# Fitting a nanobody to ribonucleotide reductase

How can a binder cover a greasy patch of protein while also satisfying the polar and charged groups scattered through it? That is the problem posed by this site on the alpha subunit of ribonucleotide-diphosphate reductase from Haemophilus influenzae, where helices and neighbouring loops present alanine, isoleucine and leucine alongside glutamine, aspartate, lysine and arginine.

The target sequence, which may be just one domain: MNKSLMVTKRDGTQEQINLDKIHRVITWAAEGLDNVSVSQVELRSHIQFYEGIRTSDIHETIIKAAADLISKDSPDYQYLAARLAIFHLRKKAYGHFDPLVYTITSKN

The starting nanobody: QVQLVESGGGLVQPRGSLRLSCAASGFTSPIYSMSWYRQAPGKEREMVSTIISVVDIINYSDSVKGRFTISRDNAKNTVYLHMNSLKPEDTAVYYCNAYSAEGPPWGQGTQVTVSS

Computed backbone of the complex, before any changes:
Amino acid sequence: MNKSLMVTKRDGTQEQINLDKIHRVITWAAEGLDNVSVSQVELRSHIQFYEGIRTSDIHETIIKAAADLISKDSPDYQYLAARLAIFHLRKKAYGHFDPLVYTITSKN
Amino acid sequence: QVQLVESGGGLVQPRGSLRLSCAASGFTSPIYSMSWYRQAPGKEREMVSTIISVVDIINYSDSVKGRFTISRDNAKNTVYLHMNSLKPEDTAVYYCNAYSAEGPPWGQGTQVTVSS
């Protein structure tokens, strides 16, 4: 694809959106959960992205997308949303976070 | 020792109101989300409402939207469920649940009975 969404980082600089990294984070957050769909969270969040969106707003949109899917038939989306929120908070605290080295909290 | 204690249940007439409380104590790690579930006799436990406390995002099941409100008192580590326009089908034991790095996830429950 020769066009990509540009996102605005916290320091005001711009970079190309990394949809693959977003997918990996959502997949990590979905580990061990029942009746959740990474694709549904992606669909629900990605249609809301726009040119120049701030990275913090991307994270909040993804968290909200997961939370909106919480239902009595799919209650595990609460854990998915919480894990995404924790990832976002820790990324802000450390400035960088790689989900491959990060232990995920079990729902049990 | 982590503990969740529900309170505020009781017998109420249809269209009445109740406020449930869930007090969390003993947690040394942050509580990431808190949820209300309910279980009526002979039925599975079902989600009622969730607050993702680290970002203050709230969700309700379709059966309670517009009638129930979840809120949190940050200073007390306490979550409330304000229940309005109560119906006989809201009769259940209401449980709160916490998602954190520590267990256990459930309180003992508080009975809500809406007279038919």

All structures here are predictions, and every effect on binding is computed from them rather than measured. Numbering runs sequentially along each chain, without an antibody scheme. Mutations are always in the binder, and each round is compared with the baseline, the best design up to that point.

## The CDR loops against the helices

What does S35N+N59Y do to the polar contacts? Binder Ser35 in CDR1 hydrogen bonds to target Gln78, while Asn59 in CDR2 hydrogen bonds to the target's Ala67 backbone and rests against its Ile70. Computed binding goes down, and the starting design remains the baseline. The new Asn35 still bonds to target Gln78, but Tyr59 keeps only the contact with target Ile70. The lost backbone bond is a plausible cause, though neither mutation is tested alone.

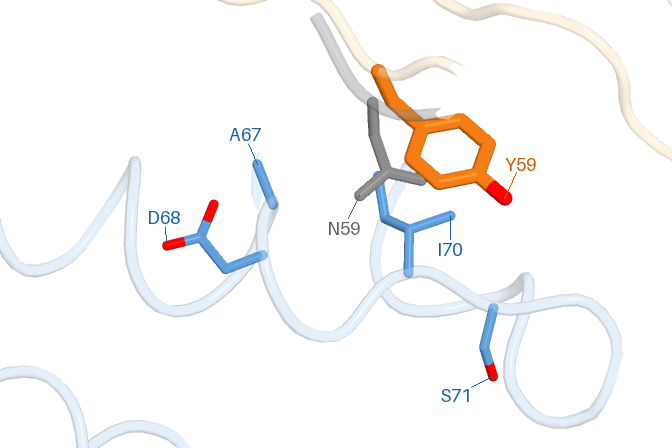
N59Y, with the old side chain gray, the new one orange, and target Ala67, Asp68, Ile70 and Ser71 blue. In every panel, a dashed line is a polar contact in that particular model; the text follows the consensus of the predictions, so the two can differ.

How do the smaller side chains of I57V+Y99L fare? Ile57 in CDR2 lies against target Ile63 and Lys64. Tyr99 in CDR3 touches target Tyr79, Ala82, Thr105 and Lys107, and hydrogen bonds to the target's Arg83 and Thr105 backbone. Computed binding drops sharply, so the pair is discarded. The variant cannot be placed reliably, leaving its contacts unknown. Leucine lacks tyrosine's ring and hydroxyl, but either mutation could contribute.

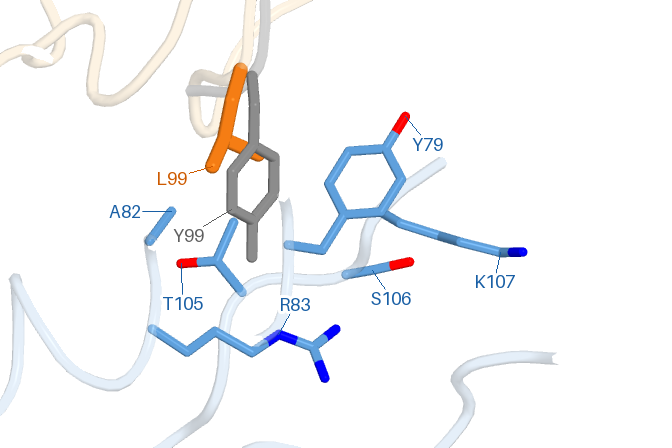
Y99L laid onto the earlier design's pose, near target Tyr79, Ala82, Arg83 and Thr105.

What follows from I52L+V54T+N59T+A101T? In CDR2, Ile52 sits on target Gln78, Ala81 and Ala82, Val54 meets target Leu89, and Asn59 holds the target's Ala67 backbone. Ala101 in CDR3 only grazes target Thr105. The result is a large fall in computed binding, and nothing is kept. With no dependable model of the complex, the loss cannot be assigned to any one change.

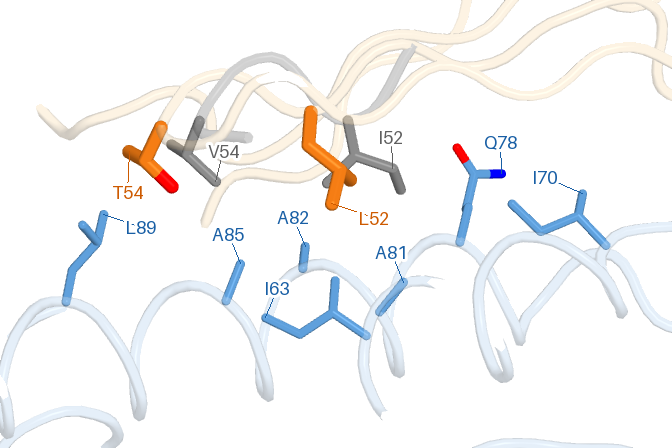
I52L and V54T beside target Gln78, Ala81, Ala82, Ala85 and Leu89.

What about A101L alone, where the binder's alanine just brushes target Thr105? Computed binding goes down steeply, and alanine stays. The leucine's contacts cannot be read with confidence. There may be too little room for it, or it may alter the shape of CDR3; a lightly touching residue is not necessarily free to change.

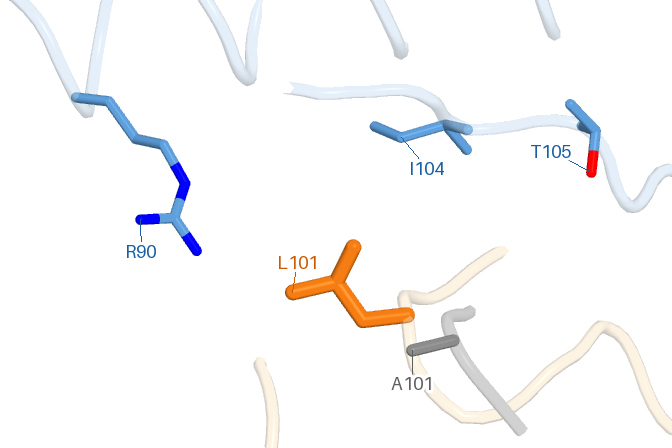
A101L with target Arg90, Ile104 and Thr105.

What if I52V+I57W redistributes bulk within CDR2? Binder Ile52 covers target Gln78, Ala81 and Ala82, and binder Ile57 covers target Ile63 and Lys64. Computed binding ends up far lower, so both isoleucines remain. No trustworthy arrangement emerges. Valine might leave a gap and tryptophan might crowd the helix, but this round cannot separate those possibilities.

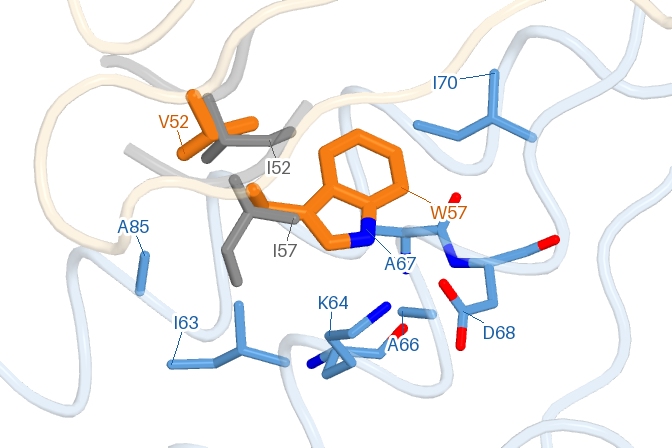
I57W and I52V overlaid on the earlier pose, with target Ile63, Lys64, Ala67, Ile70 and Ala85.

## CDR1, CDR3 and the surface around target Thr105

How does Y99V behave by itself? The binder's tyrosine spans the target helix at Tyr79 and Ala82 and the stretch at Thr105 and Lys107, hydrogen bonding to target Arg83 and the Thr105 backbone. Computed binding falls a long way, and tyrosine is retained. The variant's position is uncertain, but a short, nonpolar valine probably can neither span that distance nor replace the hydroxyl's bonds.

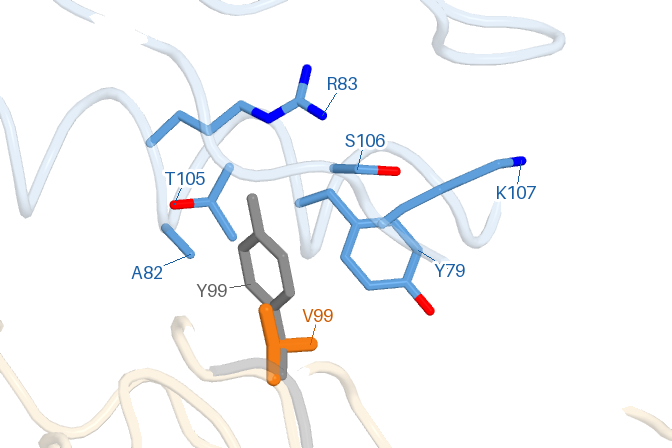
Y99V set on the earlier pose, among target Tyr79, Ala82, Arg83, Thr105 and Lys107.

What happens when Y32R puts a charge in CDR1? Binder Tyr32 leans on target Ile86 and Thr105. A large loss of computed binding follows, and the mutation is dropped. The prediction settles on no clear binding mode. A flexible, charged arginine is likely a poorer cover for the target's isoleucine than an aromatic ring.

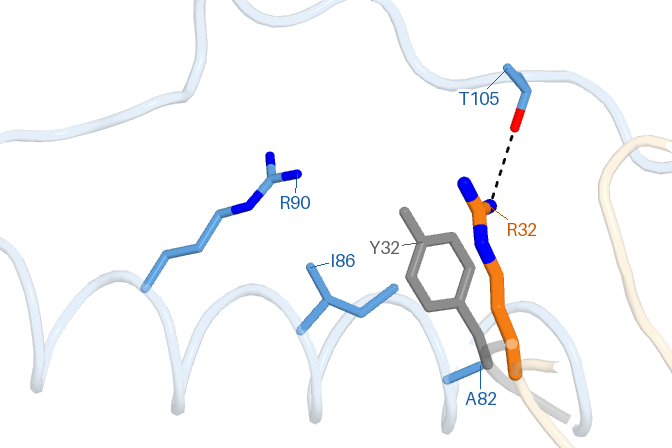
Y32R near target Ala82, Ile86, Arg90 and Thr105.

What does the longer side chain of S100Q do? Ser100 in CDR3 makes only glancing contact with target Thr105. Computed binding goes down, so serine stays. Binder Gln100 does form a backbone hydrogen bond with target Thr105, and the contacts therefore do not explain the decline.

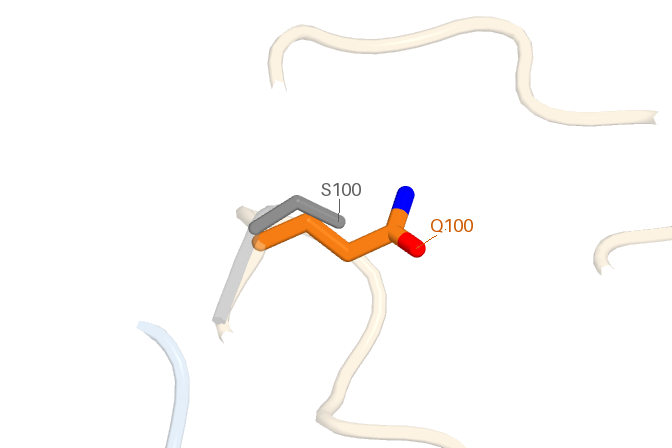
S100Q, with no target residue close enough to be drawn.

## The centre of the helical face

Does moving a methyl branch matter, as in I52L? Binder Ile52 fits against target Gln78, Ala81 and Ala82. Computed binding declines, and the baseline holds. The variant has no reliable placement. Since the two side chains are alike in size and greasiness, the likely issue is shape: isoleucine branches nearer the backbone, which may suit the shallow surface formed by the alanines.

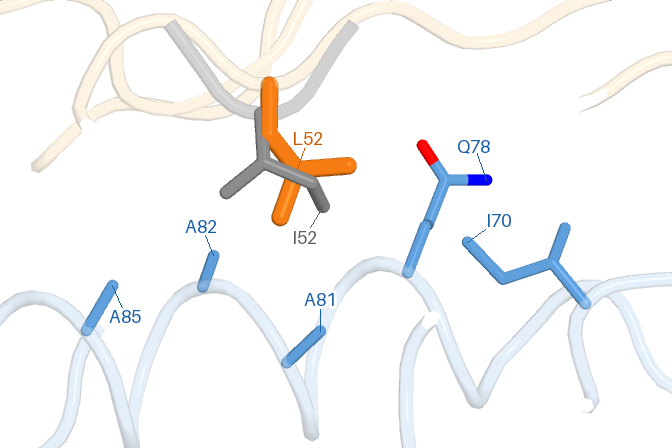
I52L facing target Ile70, Gln78, Ala81, Ala82 and Ala85.

Where does Y32M+S33I+Y99Q+S100G lead? Binder Tyr32 touches target Ile86 and Thr105, and binder Tyr99 reaches from target Tyr79 and Arg83 to Thr105. The binder's Ser33 and Ser100 skim target Gln78 and Thr105, respectively. Computed binding plunges, and the set is abandoned. New contacts cannot be assigned. Losing both aromatic rings is a reasonable suspect, given the single mutations at those positions.

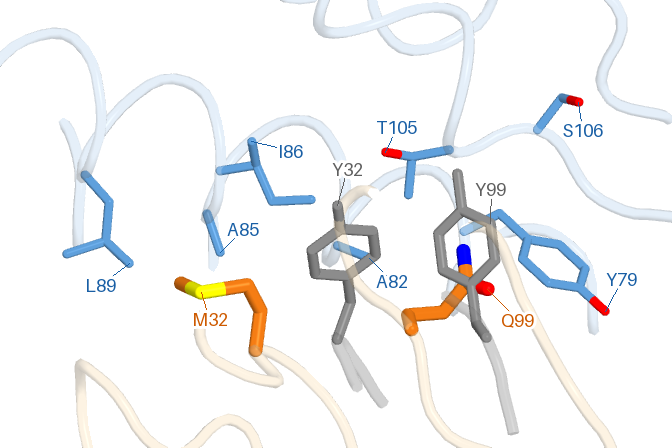
Y99Q and Y32M with target Tyr79, Ala82, Ile86, Leu89 and Thr105.

And the pairing N59S+Y99V? Binder Asn59 bonds to the target's Ala67 backbone and touches its Ile70, while binder Tyr99 has its broad contact around target Tyr79, Arg83 and Thr105. Computed binding goes down, leaving the baseline unchanged. The fall is smaller than with Y99V alone, but neither complex is modelled dependably, so no contact accounts for the difference.

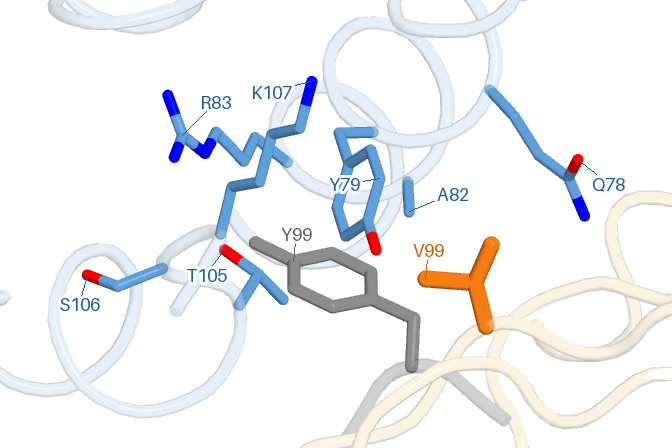
Y99V beside target Gln78, Tyr79, Ala82, Arg83 and Thr105.

How does the site respond to I52R+N59S? Binder Ile52 lies over target Gln78, Ala81 and Ala82, and binder Asn59 engages target Ala67 and Ile70. Computed binding is much lower, and neither mutation survives. The binder's orientation is unresolved. Pressing a long, charged arginine against alanines is probably costly, although the serine may share the blame.

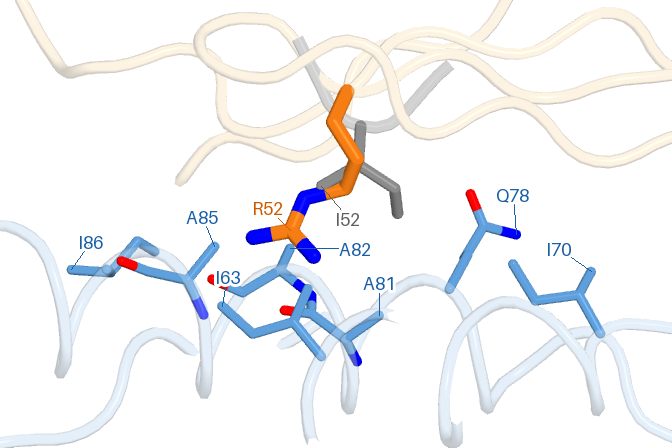
I52R placed on the earlier pose, near target Gln78, Ala81, Ala82, Ala85 and Ile86.

What does the added methyl group of S33T do? Ser33 in CDR1 lightly touches target Gln78. Computed binding goes up, and this variant becomes the baseline. Binder Thr33 grazes target Gln78, Tyr79 and Ala82. Elsewhere, binder Thr50 gains a hydrogen bond to target Gln78, binder Ile57 shifts from target Ile63 and Lys64 to Ala67, and binder Ile52 loses target Ala81. Threonine may fill a little space while keeping a hydroxyl, letting the interface settle differently.

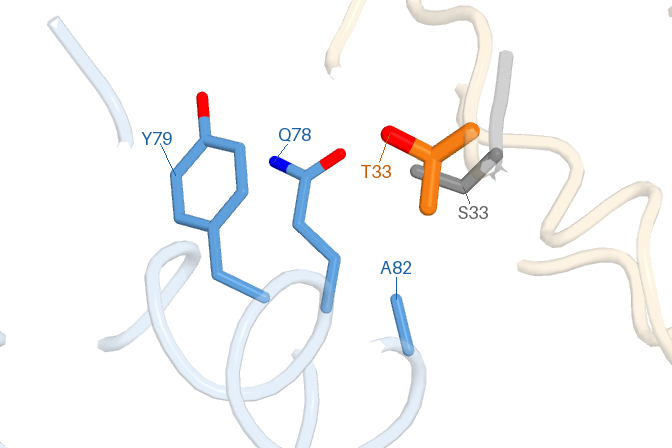
S33T next to target Gln78, Tyr79 and Ala82.

## CDR2 and the margins of the site

With Thr33 in the binder, what is the effect of I57V alone? Binder Ile57 now rests on target Ala67. Computed binding goes down heavily, so isoleucine is kept. The valine variant yields no convincing complex. Isoleucine's extra carbon may be needed to reach the target helix.

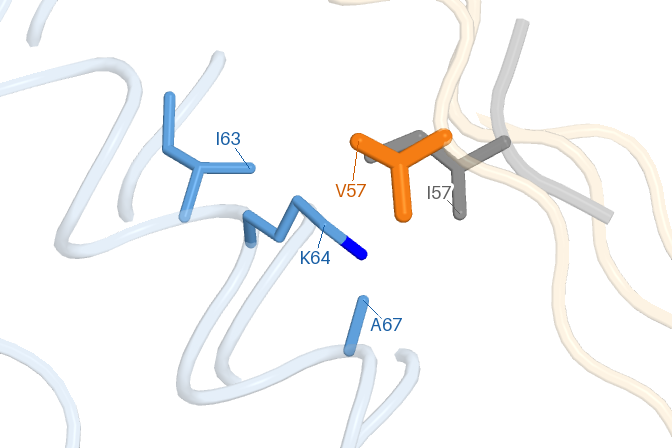
I57V with target Ile63, Lys64 and Ala67.

What comes of introducing lysines through N59K+P104K? Binder Asn59 bonds to the target's Ala67 backbone and touches its Ile70, whereas Pro104 in CDR3 has no consistent target contact. Computed binding rises, and both mutations join the baseline. Binder Lys59 lies along target Ala67 and Ile70 and forms a salt bridge with target Asp68. Binder Lys104 meets target Tyr79, though it sits close to the like charge of target Arg83. Meanwhile, binder Ser35 loses its bond to target Gln78, and binder Tyr99 loses both its packing and its backbone bond with target Thr105. Lysine's greasy stem and charged tip plausibly suit position 59, but the gain belongs to the pair.

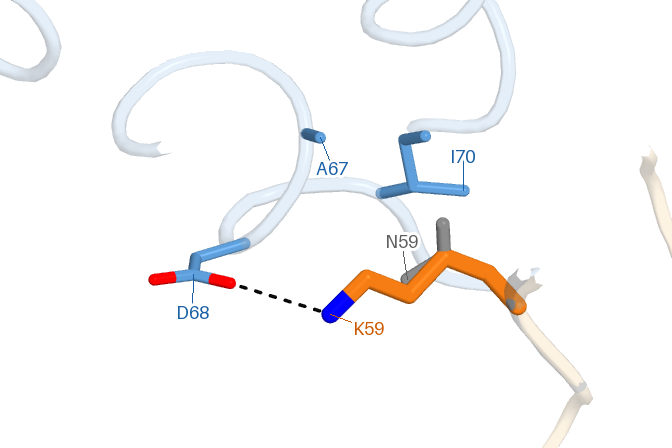
N59K alongside target Ala67, Asp68 and Ile70.

How does T50I+S53L+V54L+S100T play out? In this baseline's CDR2, Thr50 touches target Ile70 and Gln78 and hydrogen bonds to the latter, while Val54 touches target Ala85. Binder Ser53 and Ser100 make no lasting contact. Computed binding goes up, and the whole set is carried forward. Binder Leu54 spreads across target Ala85, Ile86 and Leu89, and binder Ile50 retains only packing against target Gln78. Binder Leu53 and Thr100 find no regular partner.

Around them, binder Thr33 gains a hydrogen bond to target Gln78, and framework Glu46 gains packing against target Lys72. Binder Asn97 loses a hydrogen bond to target Tyr79, and binder Tyr99 stops packing against target Arg83 while still bonding to it. The wider nonpolar coverage at position 54 is an attractive explanation, though no variant isolates it.

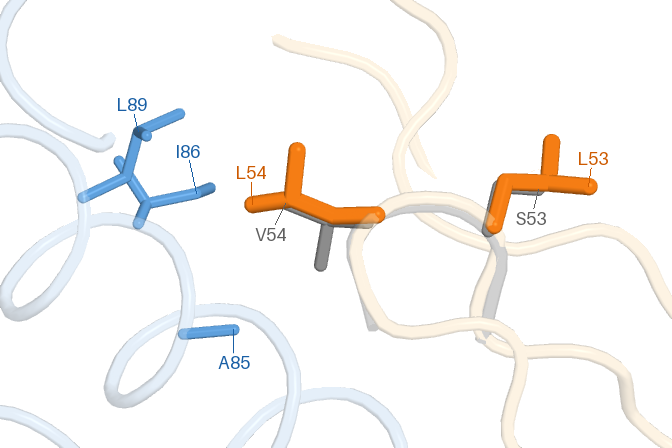
V54L and S53L, with the old binder laid onto the new pose, near target Ala85, Ile86 and Leu89.

## The whole interface

The best design combines S33T+T50I+S53L+V54L+N59K+S100T+P104K. Its computed binding is far above that of the start, and its interface is predicted with confidence.

Its sequence: QVQLVESGGGLVQPRGSLRLSCAASGFTSPIYTMSWYRQAPGKEREMVSIIILLVDIIKYSDSVKGRFTISRDNAKNTVYLHMNSLKPEDTAVYYCNAYTAEGKPWGQGTQVTVSS

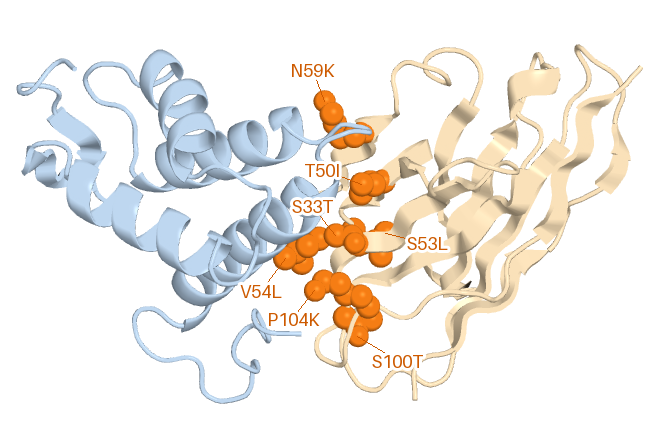
The final complex, with the target pale blue, the binder pale orange and side chains that differ from the start as orange spheres.

What does this target want from a binder? The predictions favor closely fitted nonpolar side chains over its helices: binder Ile52 on target Ala82, binder Ile57 on target Ala67, and binder Tyr32 on target Ile86. They also favor binder Tyr99, whose ring covers target Tyr79 and Ala82 and which hydrogen bonds to target Arg83. Single mutations support each of these choices. Binder Leu54, over target Ala85, Ile86 and Leu89, is favored as part of a group.

The modelled interface also gives the target's polar groups partners. Target Gln78 hydrogen bonds with binder Thr33, the only individually demonstrated improvement, and with framework Tyr37. Binder Lys59 pairs with target Asp68, and binder Glu46 with target Lys72, while framework Met47 covers the target from Ile70 to Lys72 and at Pro75. The binder's Tyr37, Glu46 and Met47 are never varied, so their importance is inferred from contacts alone.

The predictions disfavor a short aliphatic residue at binder position 99, arginine at 32, leucine's bulk at 101 and glutamine at 100. Even conservative swaps call for caution, since leucine at 52 and valine at 57 each lower computed binding.